Q: The target is a YbjN domain-containing protein from Erythrobacter: MNLTRKTVHTACIAIGTAAFLGASGATAQPMPIDTIDEAVLLSTVNEETVAPALAVVTGNQLVSVDADGNPMLIATATNGLRFEVRFRACEAISGESKRHCKGVFIVGVWDALPESDRAAFADLMTGFSRQNPAVNAGLTGDGSPYLVRYVIADFGTPQGNMVSEFANYIRSATEFQNAIGSLYTQ

The starting minibinder is: MEEVIEKLNEVLEKAKEEGDIAMGRKIFDLISILAFGGQPYPPTEERKKRLARDIIEKYPETKPYLEQFL

Predicted structure:
Amino acid sequence: MNLTRKTVHTACIAIGTAAFLGASGATAQPMPIDTIDEAVLLSTVNEETVAPALAVVTGNQLVSVDADGNPMLIATATNGLRFEVRFRACEAISGESKRHCKGVFIVGVWDALPESDRAAFADLMTGFSRQNPAVNAGLTGDGSPYLVRYVIADFGTPQGNMVSEFANYIRSATEFQNAIGSLYTQ
Amino acid sequence: MEEVIEKLNEVLEKAKEEGDIAMGRKIFDLISILAFGGQPYPPTEERKKRLARDIIEKYPETKPYLEQFL
């Protein structure tokens, strides 16, 4: 009987984003869902605007850079799942320190599989992909399993949608890790 | 373990203030391993040892907390 708390539009108390965006290192717990207003439209996505939604479903996050030197987020779910949040279709805006992006690319990568296990990976992925149509699974060139989700935000996205996208990615990536776990026999 | 993670958070803030992105990521990685298990890539003892060594080298004040992983 908690329906009154599921409509958190009026119950969002945490307005001081700087204090909650200080979620560096081991906060140990996600921020409460009522620290965000799920209906608020994020007119753009970047490492600053999606960070509150990410904080609701992860134990920690850190702003880092990708291989091209572009800002991204790294984060850890409380079950230990580690992933990255990258941005696509980005534009630098005069007078602003943050890029305005139209896409969010959620990426998880696991340690490379031995060559002898790669056929087993392909067999597992047939069933996994059927059950998880919203993510894309594969192997890198060196045999590292990956799981990705691309979120389109060409016209912005509600904060609540970003929470759902991260939560759903974490669920699918947890299932992915469980499915491939036997391939890491060490 | 809580003391170790708290010390790592202290030096993570130093790395952020200094703009040392690479060291910040190493500290974040070690915190993630210690606090949450560090998946989806399973941590190894070798990975923990390498992270601890690199962090101690930059921030010697972490040695009493991290030398257990060496």

A: All structures and outcomes here are computed predictions, not laboratory measurements.

Q: Take K16Q+R25L+F36I+P40E. Binder Lys16 touches target Leu62, and binder Arg25 pairs with target Glu84 near Arg82. Binder Phe36 covers target Ala28, Gly59, Asn60, Thr76 and Thr78, while binder Pro40 meets target Leu81, Arg82 and Trp110. Does this mutant gain or lose affinity?

A: It loses a great deal of predicted affinity, so the starting design remains the template. The binder shifts, and its Arg47 loses a salt bridge to target Asp111. Binder Ile36 keeps most of the old contacts and Leu25 reaches target Ile74, but binder Gln16 only grazes the surface and Glu40 meets just target Arg82. No single mutation can be blamed.

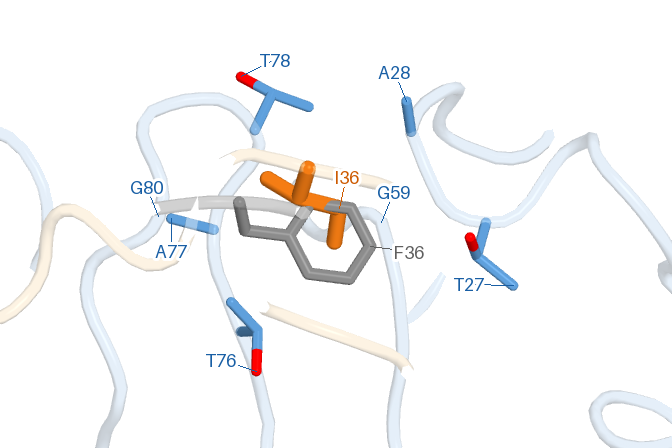
F36I, with the old side chain gray, the new one orange, and target residues including Ala28, Gly59, Thr76 and Thr78 blue. Here and below, any dashes link polar atoms that lie close in one sampled model; the description keeps to bonds found in a majority of the models.

Q: Binder Phe28, in helix 2, lies against target Asn60, Gln61, Leu62, Ile74 and Ala75. Should F28Y be considered a gain-of-binding mutation?

A: No, predicted binding is about the same, and the template stays. Tyrosine keeps those contacts and adds hydrogen bonds to target Asn60 and Thr76. These may only repay the cost of taking its hydroxyl out of water.

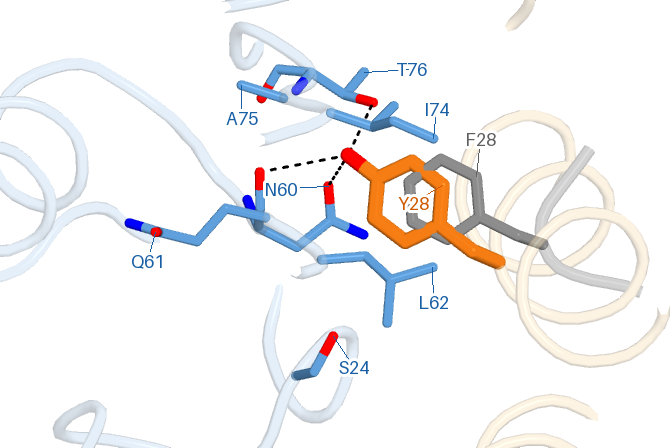
F28Y beside target Asn60, Leu62, Ile74 and Thr76.

Q: Further along helix 2, binder Phe36 rests on the target patch around Gly59 and Thr76. If we swap in F36Y, does the binder hold on any differently?

A: Yes, it is predicted to hold on better, and this becomes the template. Binder Tyr36 still lies on target Gly59, Thr76 and Thr78, and hydrogen-bonds to the target backbone at Ala28 and Gly59. Its hydroxyl probably satisfies polar groups that phenylalanine cannot, outweighing the loss of binder Arg47's salt bridge.

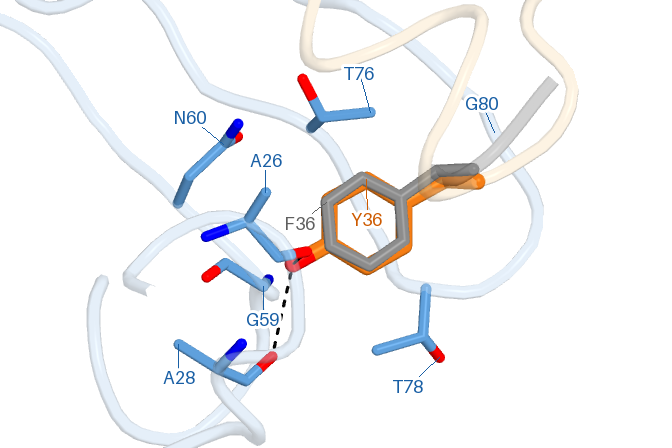
F36Y beside target Ala28, Gly59, Thr76 and Thr78.

Q: Binder Leu12, in helix 1, touches target Leu62. Would you expect L12F to loosen the hold?

A: Yes, the modelled hold loosens sharply, so leucine stays. Phenylalanine still meets target Leu62, but the binder repositions, and its Gln39 loses a hydrogen bond to the backbone of target Arg82. The ring may be too bulky for the original arrangement.

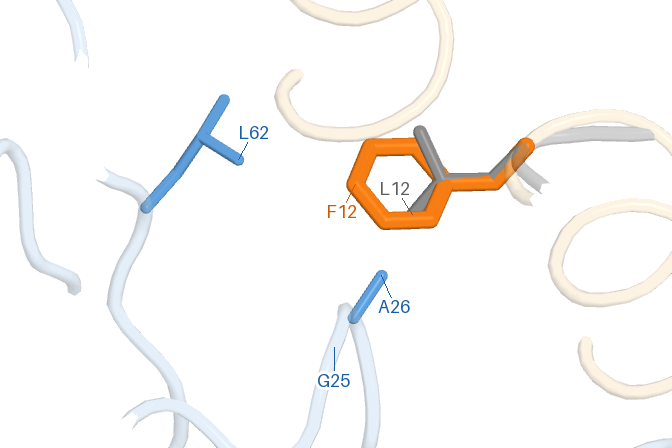
L12F near target Gly25, Ala26 and Leu62, with the old binder overlaid on the new pose.

Q: Binder Tyr36 bonds to the target backbone at Ala28 and Gly59. Does Y36I improve binding?

A: No, it makes predicted binding much worse, and tyrosine is kept. Isoleucine touches the same patch without either hydrogen bond, and the return of binder Arg47's salt bridge does not compensate. The site seems to favor a broad ring with a polar tip over a short, branched hydrocarbon.

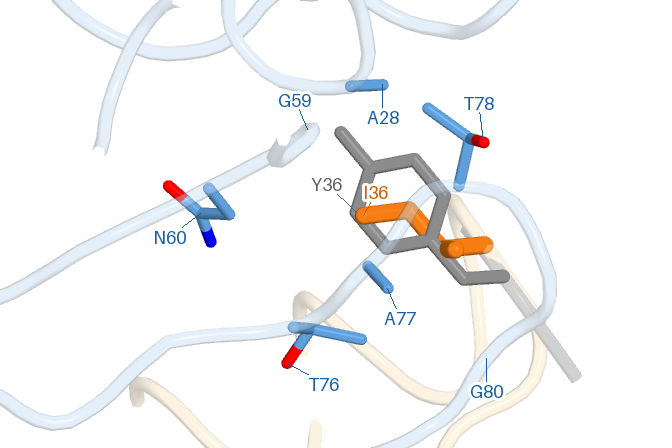
Y36I beside target Ala28, Gly59, Thr76 and Thr78.

Q: In helix 1, binder Glu6 and Lys16 touch target Ala23 and Leu62 respectively. In the loop after helix 2, binder Tyr41 meets target Gly181 and Tyr184, and binder Pro42 grazes target Asp111. Which way does affinity move with E6Q+K16W+Y41I+P42N?

A: Steeply downward in the prediction, so the template is unchanged. Binder Gln6 and Trp16 find no lasting partners. Binder Ile41 meets target Trp110, Gln177, Ile180 and Tyr184, and binder Asn42 bonds to the backbone of target Asp111. The lost helix 1 contacts might outweigh these additions, but the mutations' effects cannot be separated.

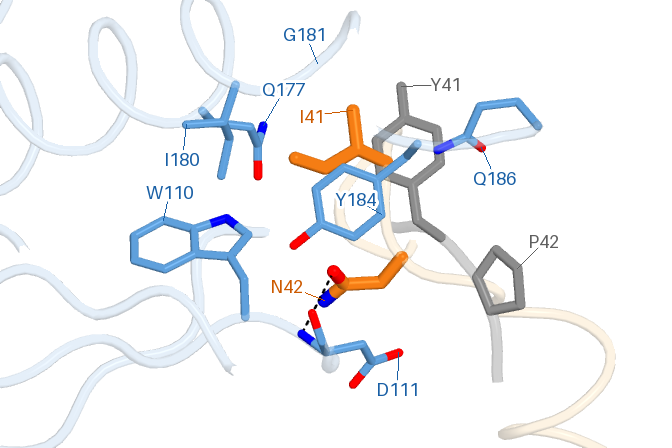
Y41I+P42N near target Trp110, Asp111, Gln177 and Tyr184.

Q: In the current template, binder Arg25 in helix 2 hydrogen-bonds to target Ser64 and the Val65 backbone. Tell me whether R25I gains or loses affinity.

A: It gains predicted affinity and becomes the template. Isoleucine gives up those bonds and settles against target Ile74. A nonpolar side chain plausibly suits that neighbor, and it also removes a positive charge that lies near target Arg82 in the starting design.

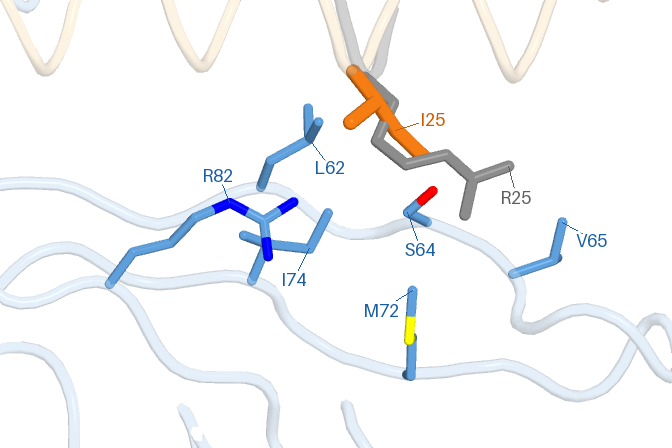
R25I among target Ser64, Val65, Ile74 and Arg82.

Q: Binder Gly24, in helix 2, skims target Leu62. In the loop, binder Gln39 contacts target Gly80, Leu81, Arg82, Val109 and Trp110, while binder Pro40 and Pro42 touch target Gln177 and Asp111 respectively. Does G24Q+Q39M+P40N+P42K count as a gain-of-binding mutant?

A: Yes, it gains binding in the model, and all four mutations enter the template. Binder Met39 keeps the backbone bond to target Gly80 and lies against target Asn79, Leu81, Thr174 and Gln177. Binder Asn40 bonds to the target backbone at Arg82, Val109 and Asp111. Binder Lys42 bonds through its backbone to target Asp111 and touches target Tyr184. Binder Gln24 hardly engages, and binder Tyr41 loses contacts. The loop probably matches the target backbone better, though the credit belongs to the set.

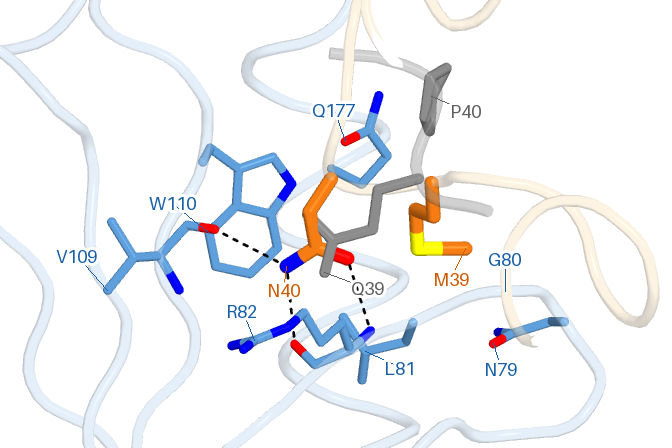
Q39M+P40N among target Gly80, Leu81, Arg82, Val109 and Trp110.

Q: Besides those backbone bonds, binder Asn40 leans on target Arg82 and Trp110. If proline returns with N40P, does the hold change?

A: Yes, the predicted hold weakens, so asparagine stays. Proline makes no persistent contact, the binder shifts, and its Lys42 and Arg47 lose their bonds to target Asp111. Proline has neither a backbone NH nor a side-chain amide, which suggests that hydrogen bonding here helps seat the loop.

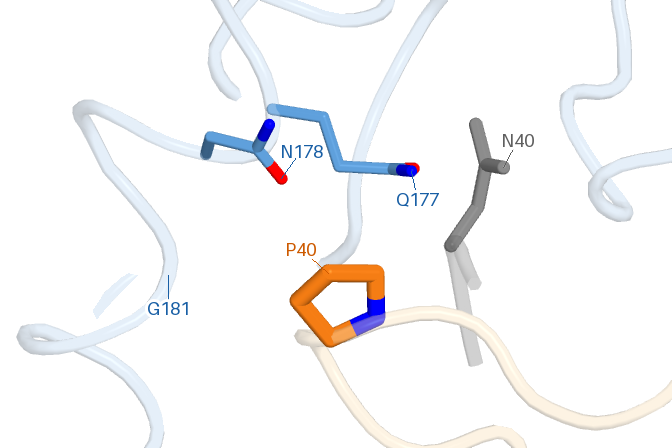
N40P near target Gln177, Asn178 and Gly181, with the old binder overlaid on the new pose.

Q: Binder Phe28 sits against target Asn60, Gln61, Leu62 and Ile74. Would you expect F28R to loosen the hold?

A: Yes, it is predicted to loosen greatly, and the template stays. The mutant cannot be placed reliably on the target, so its contacts are unknown. A flexible, charged side chain is probably a poor partner for target Leu62 and Ile74.

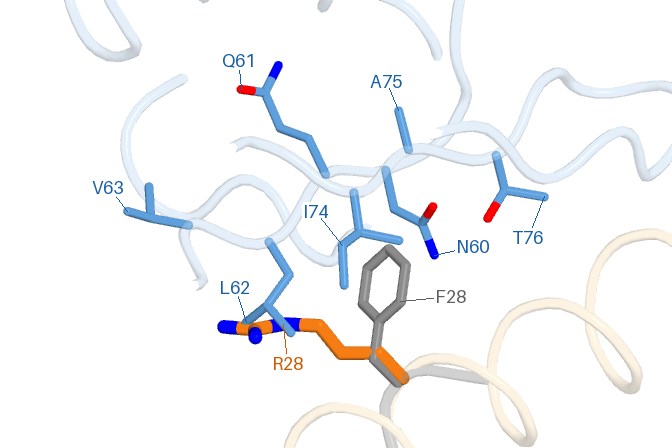
F28R overlaid on the template's pose, near target Asn60, Gln61, Leu62 and Ile74.

Q: F28I puts a nonpolar side chain in place of that ring beside target Leu62 and Ile74. Does it improve binding?

A: No, computed binding is far worse, and phenylalanine is kept. Again no trustworthy placement emerges. Being hydrophobic is apparently not enough, and the ring's reach and flat face may matter, which fits the earlier tolerance of tyrosine.

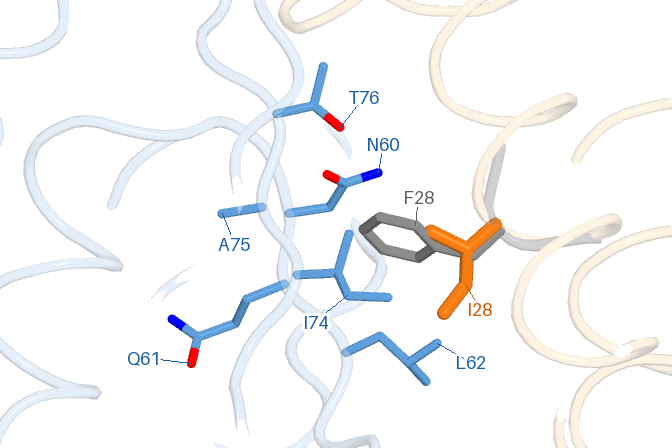
F28I overlaid on the template's pose, near target Asn60, Leu62, Ile74 and Thr76.

Q: Binder Thr44, in helix 3, has no regular contact with the target. Which direction does affinity move with T44P?

A: Upward, by prediction, making this the template. Proline also stays clear of the target, but binder Lys42 gains contact with target Asp111 and a hydrogen bond to target Gln177. No direct contact explains the gain. Proline may stiffen the start of the helix and so steady the adjoining loop.

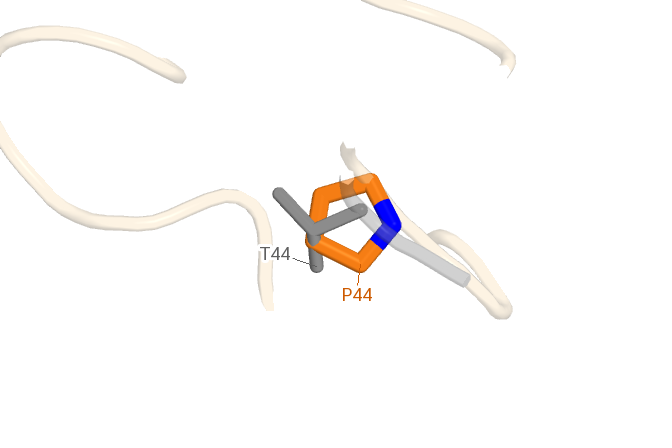
T44P, with no target residue near enough to show.

Q: Binder Ile5, in helix 1, only brushes target Thr27. Does I5V gain or lose affinity?

A: Neither; predicted affinity is essentially unchanged, and the template keeps isoleucine. Valine just skims target Ser24. With so little contact either way, one carbon fewer probably matters little.

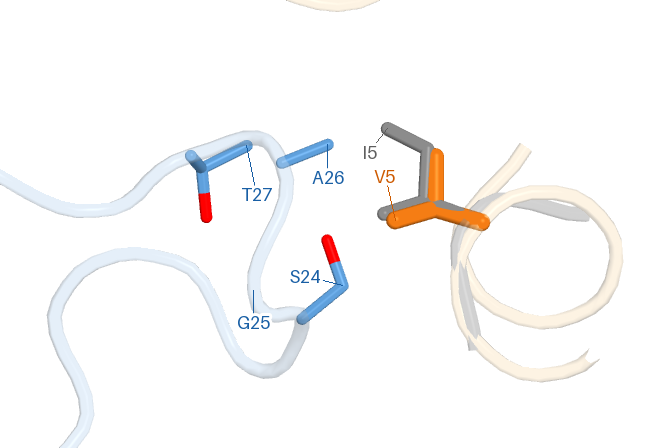
I5V near target Ser24, Gly25, Ala26 and Thr27.

Q: Binder Leu12, Ile25 and Tyr41 touch target Ser24, Ile74 and Asp111 respectively, and binder Phe28 covers the patch around target Leu62. Should L12M+I25L+F28M+Y41R be considered a gain-of-binding mutant?

A: No, it loses much of its predicted binding and is set aside. Binder Met12 disengages, while binder Leu25 and Arg41 meet target Leu62 and Tyr184 respectively. Binder Met28 covers the old patch, but binder Tyr36 loses its bond to target Gly59. Removing the ring at binder position 28 may contribute, though this mutant does not isolate it.

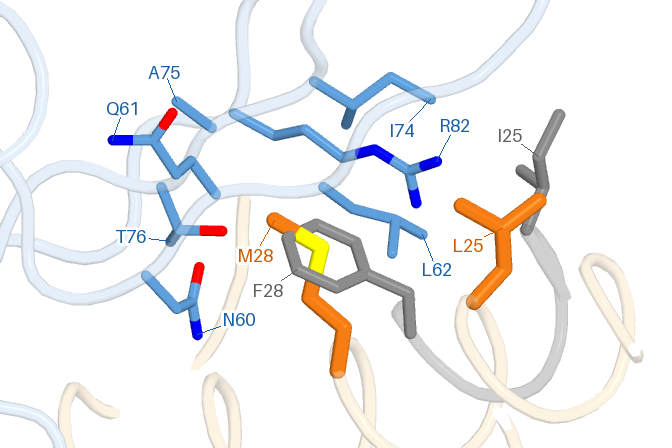
F28M+I25L beside target Asn60, Leu62, Ile74 and Ala75.

Q: Binder Ile25 touches target Ile74, binder Met39 and Asn40 bond to the target backbone, and binder Lys42 bonds to target Asp111 and Gln177. If we swap in I25T+M39N+N40F+K42L, does the binder hold on any differently?

A: Yes, its modelled hold is far weaker, so the template stays. Binder Thr25 keeps contact with target Ile74 and bonds to target Ser64, but the mutated loop positions lose their hydrogen bonds. Binder Asn39 scarcely reaches the target, binder Phe40 lies on target Gln177 and Gly181, and binder Leu42 simply touches target Asp111. Losing that network is a likely cause, with no one mutation singled out.

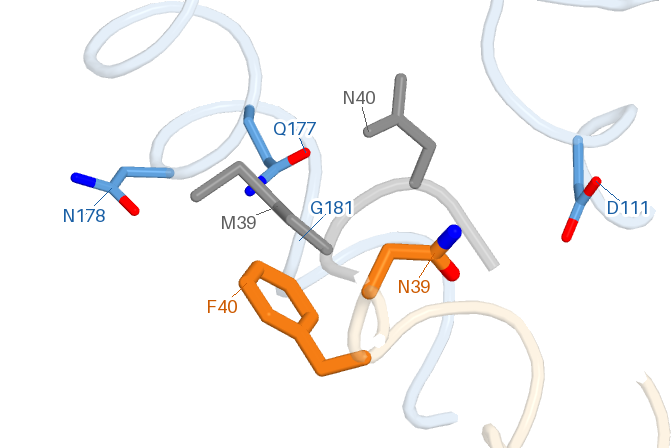
N40F+M39N near target Asp111, Gln177 and Gly181, with the old binder overlaid on the new pose.

Q: Which design is best overall?

A: The one carrying G24Q+R25I+F36Y+Q39M+P40N+P42K+T44P, which is predicted to bind far better than the start and has a confidently modelled interface. Its sequence is: MEEVIEKLNEVLEKAKEEGDIAMQIKIFDLISILAYGGMNYKPPEERKKRLARDIIEKYPETKPYLEQFL

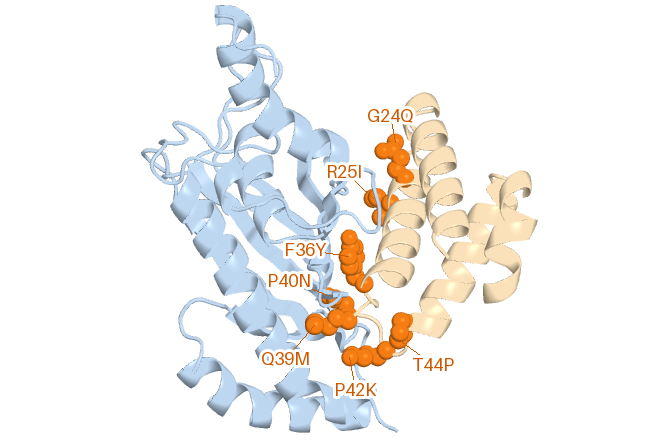
The final complex, with the target pale blue, the binder pale orange, and side chains that differ from the start as orange spheres.

Q: What does this target want from a binder?

A: The predictions favor an interface carried by helix 2 and the following loop. On the helix, they favor an aromatic ring at binder position 28 against target Leu62 and Ile74, isoleucine over arginine at 25, and tyrosine at 36 to reach the target backbone. Binder Asp29 pairs with target Arg82, and binder Ser32 bonds to target Asn60 and Thr76, though neither binder position is varied.

In the loop, they favor hydrogen-bonding asparagine at binder position 40, with proline at 44 just beyond it. Binder Met39 and Lys42 offer long side chains that lie along the target, but are supported only as part of a set.

They disfavor arginine or isoleucine at binder position 28, isoleucine at 36, phenylalanine at 12, proline at 40, and combinations that strip the loop of its hydrogen bonds.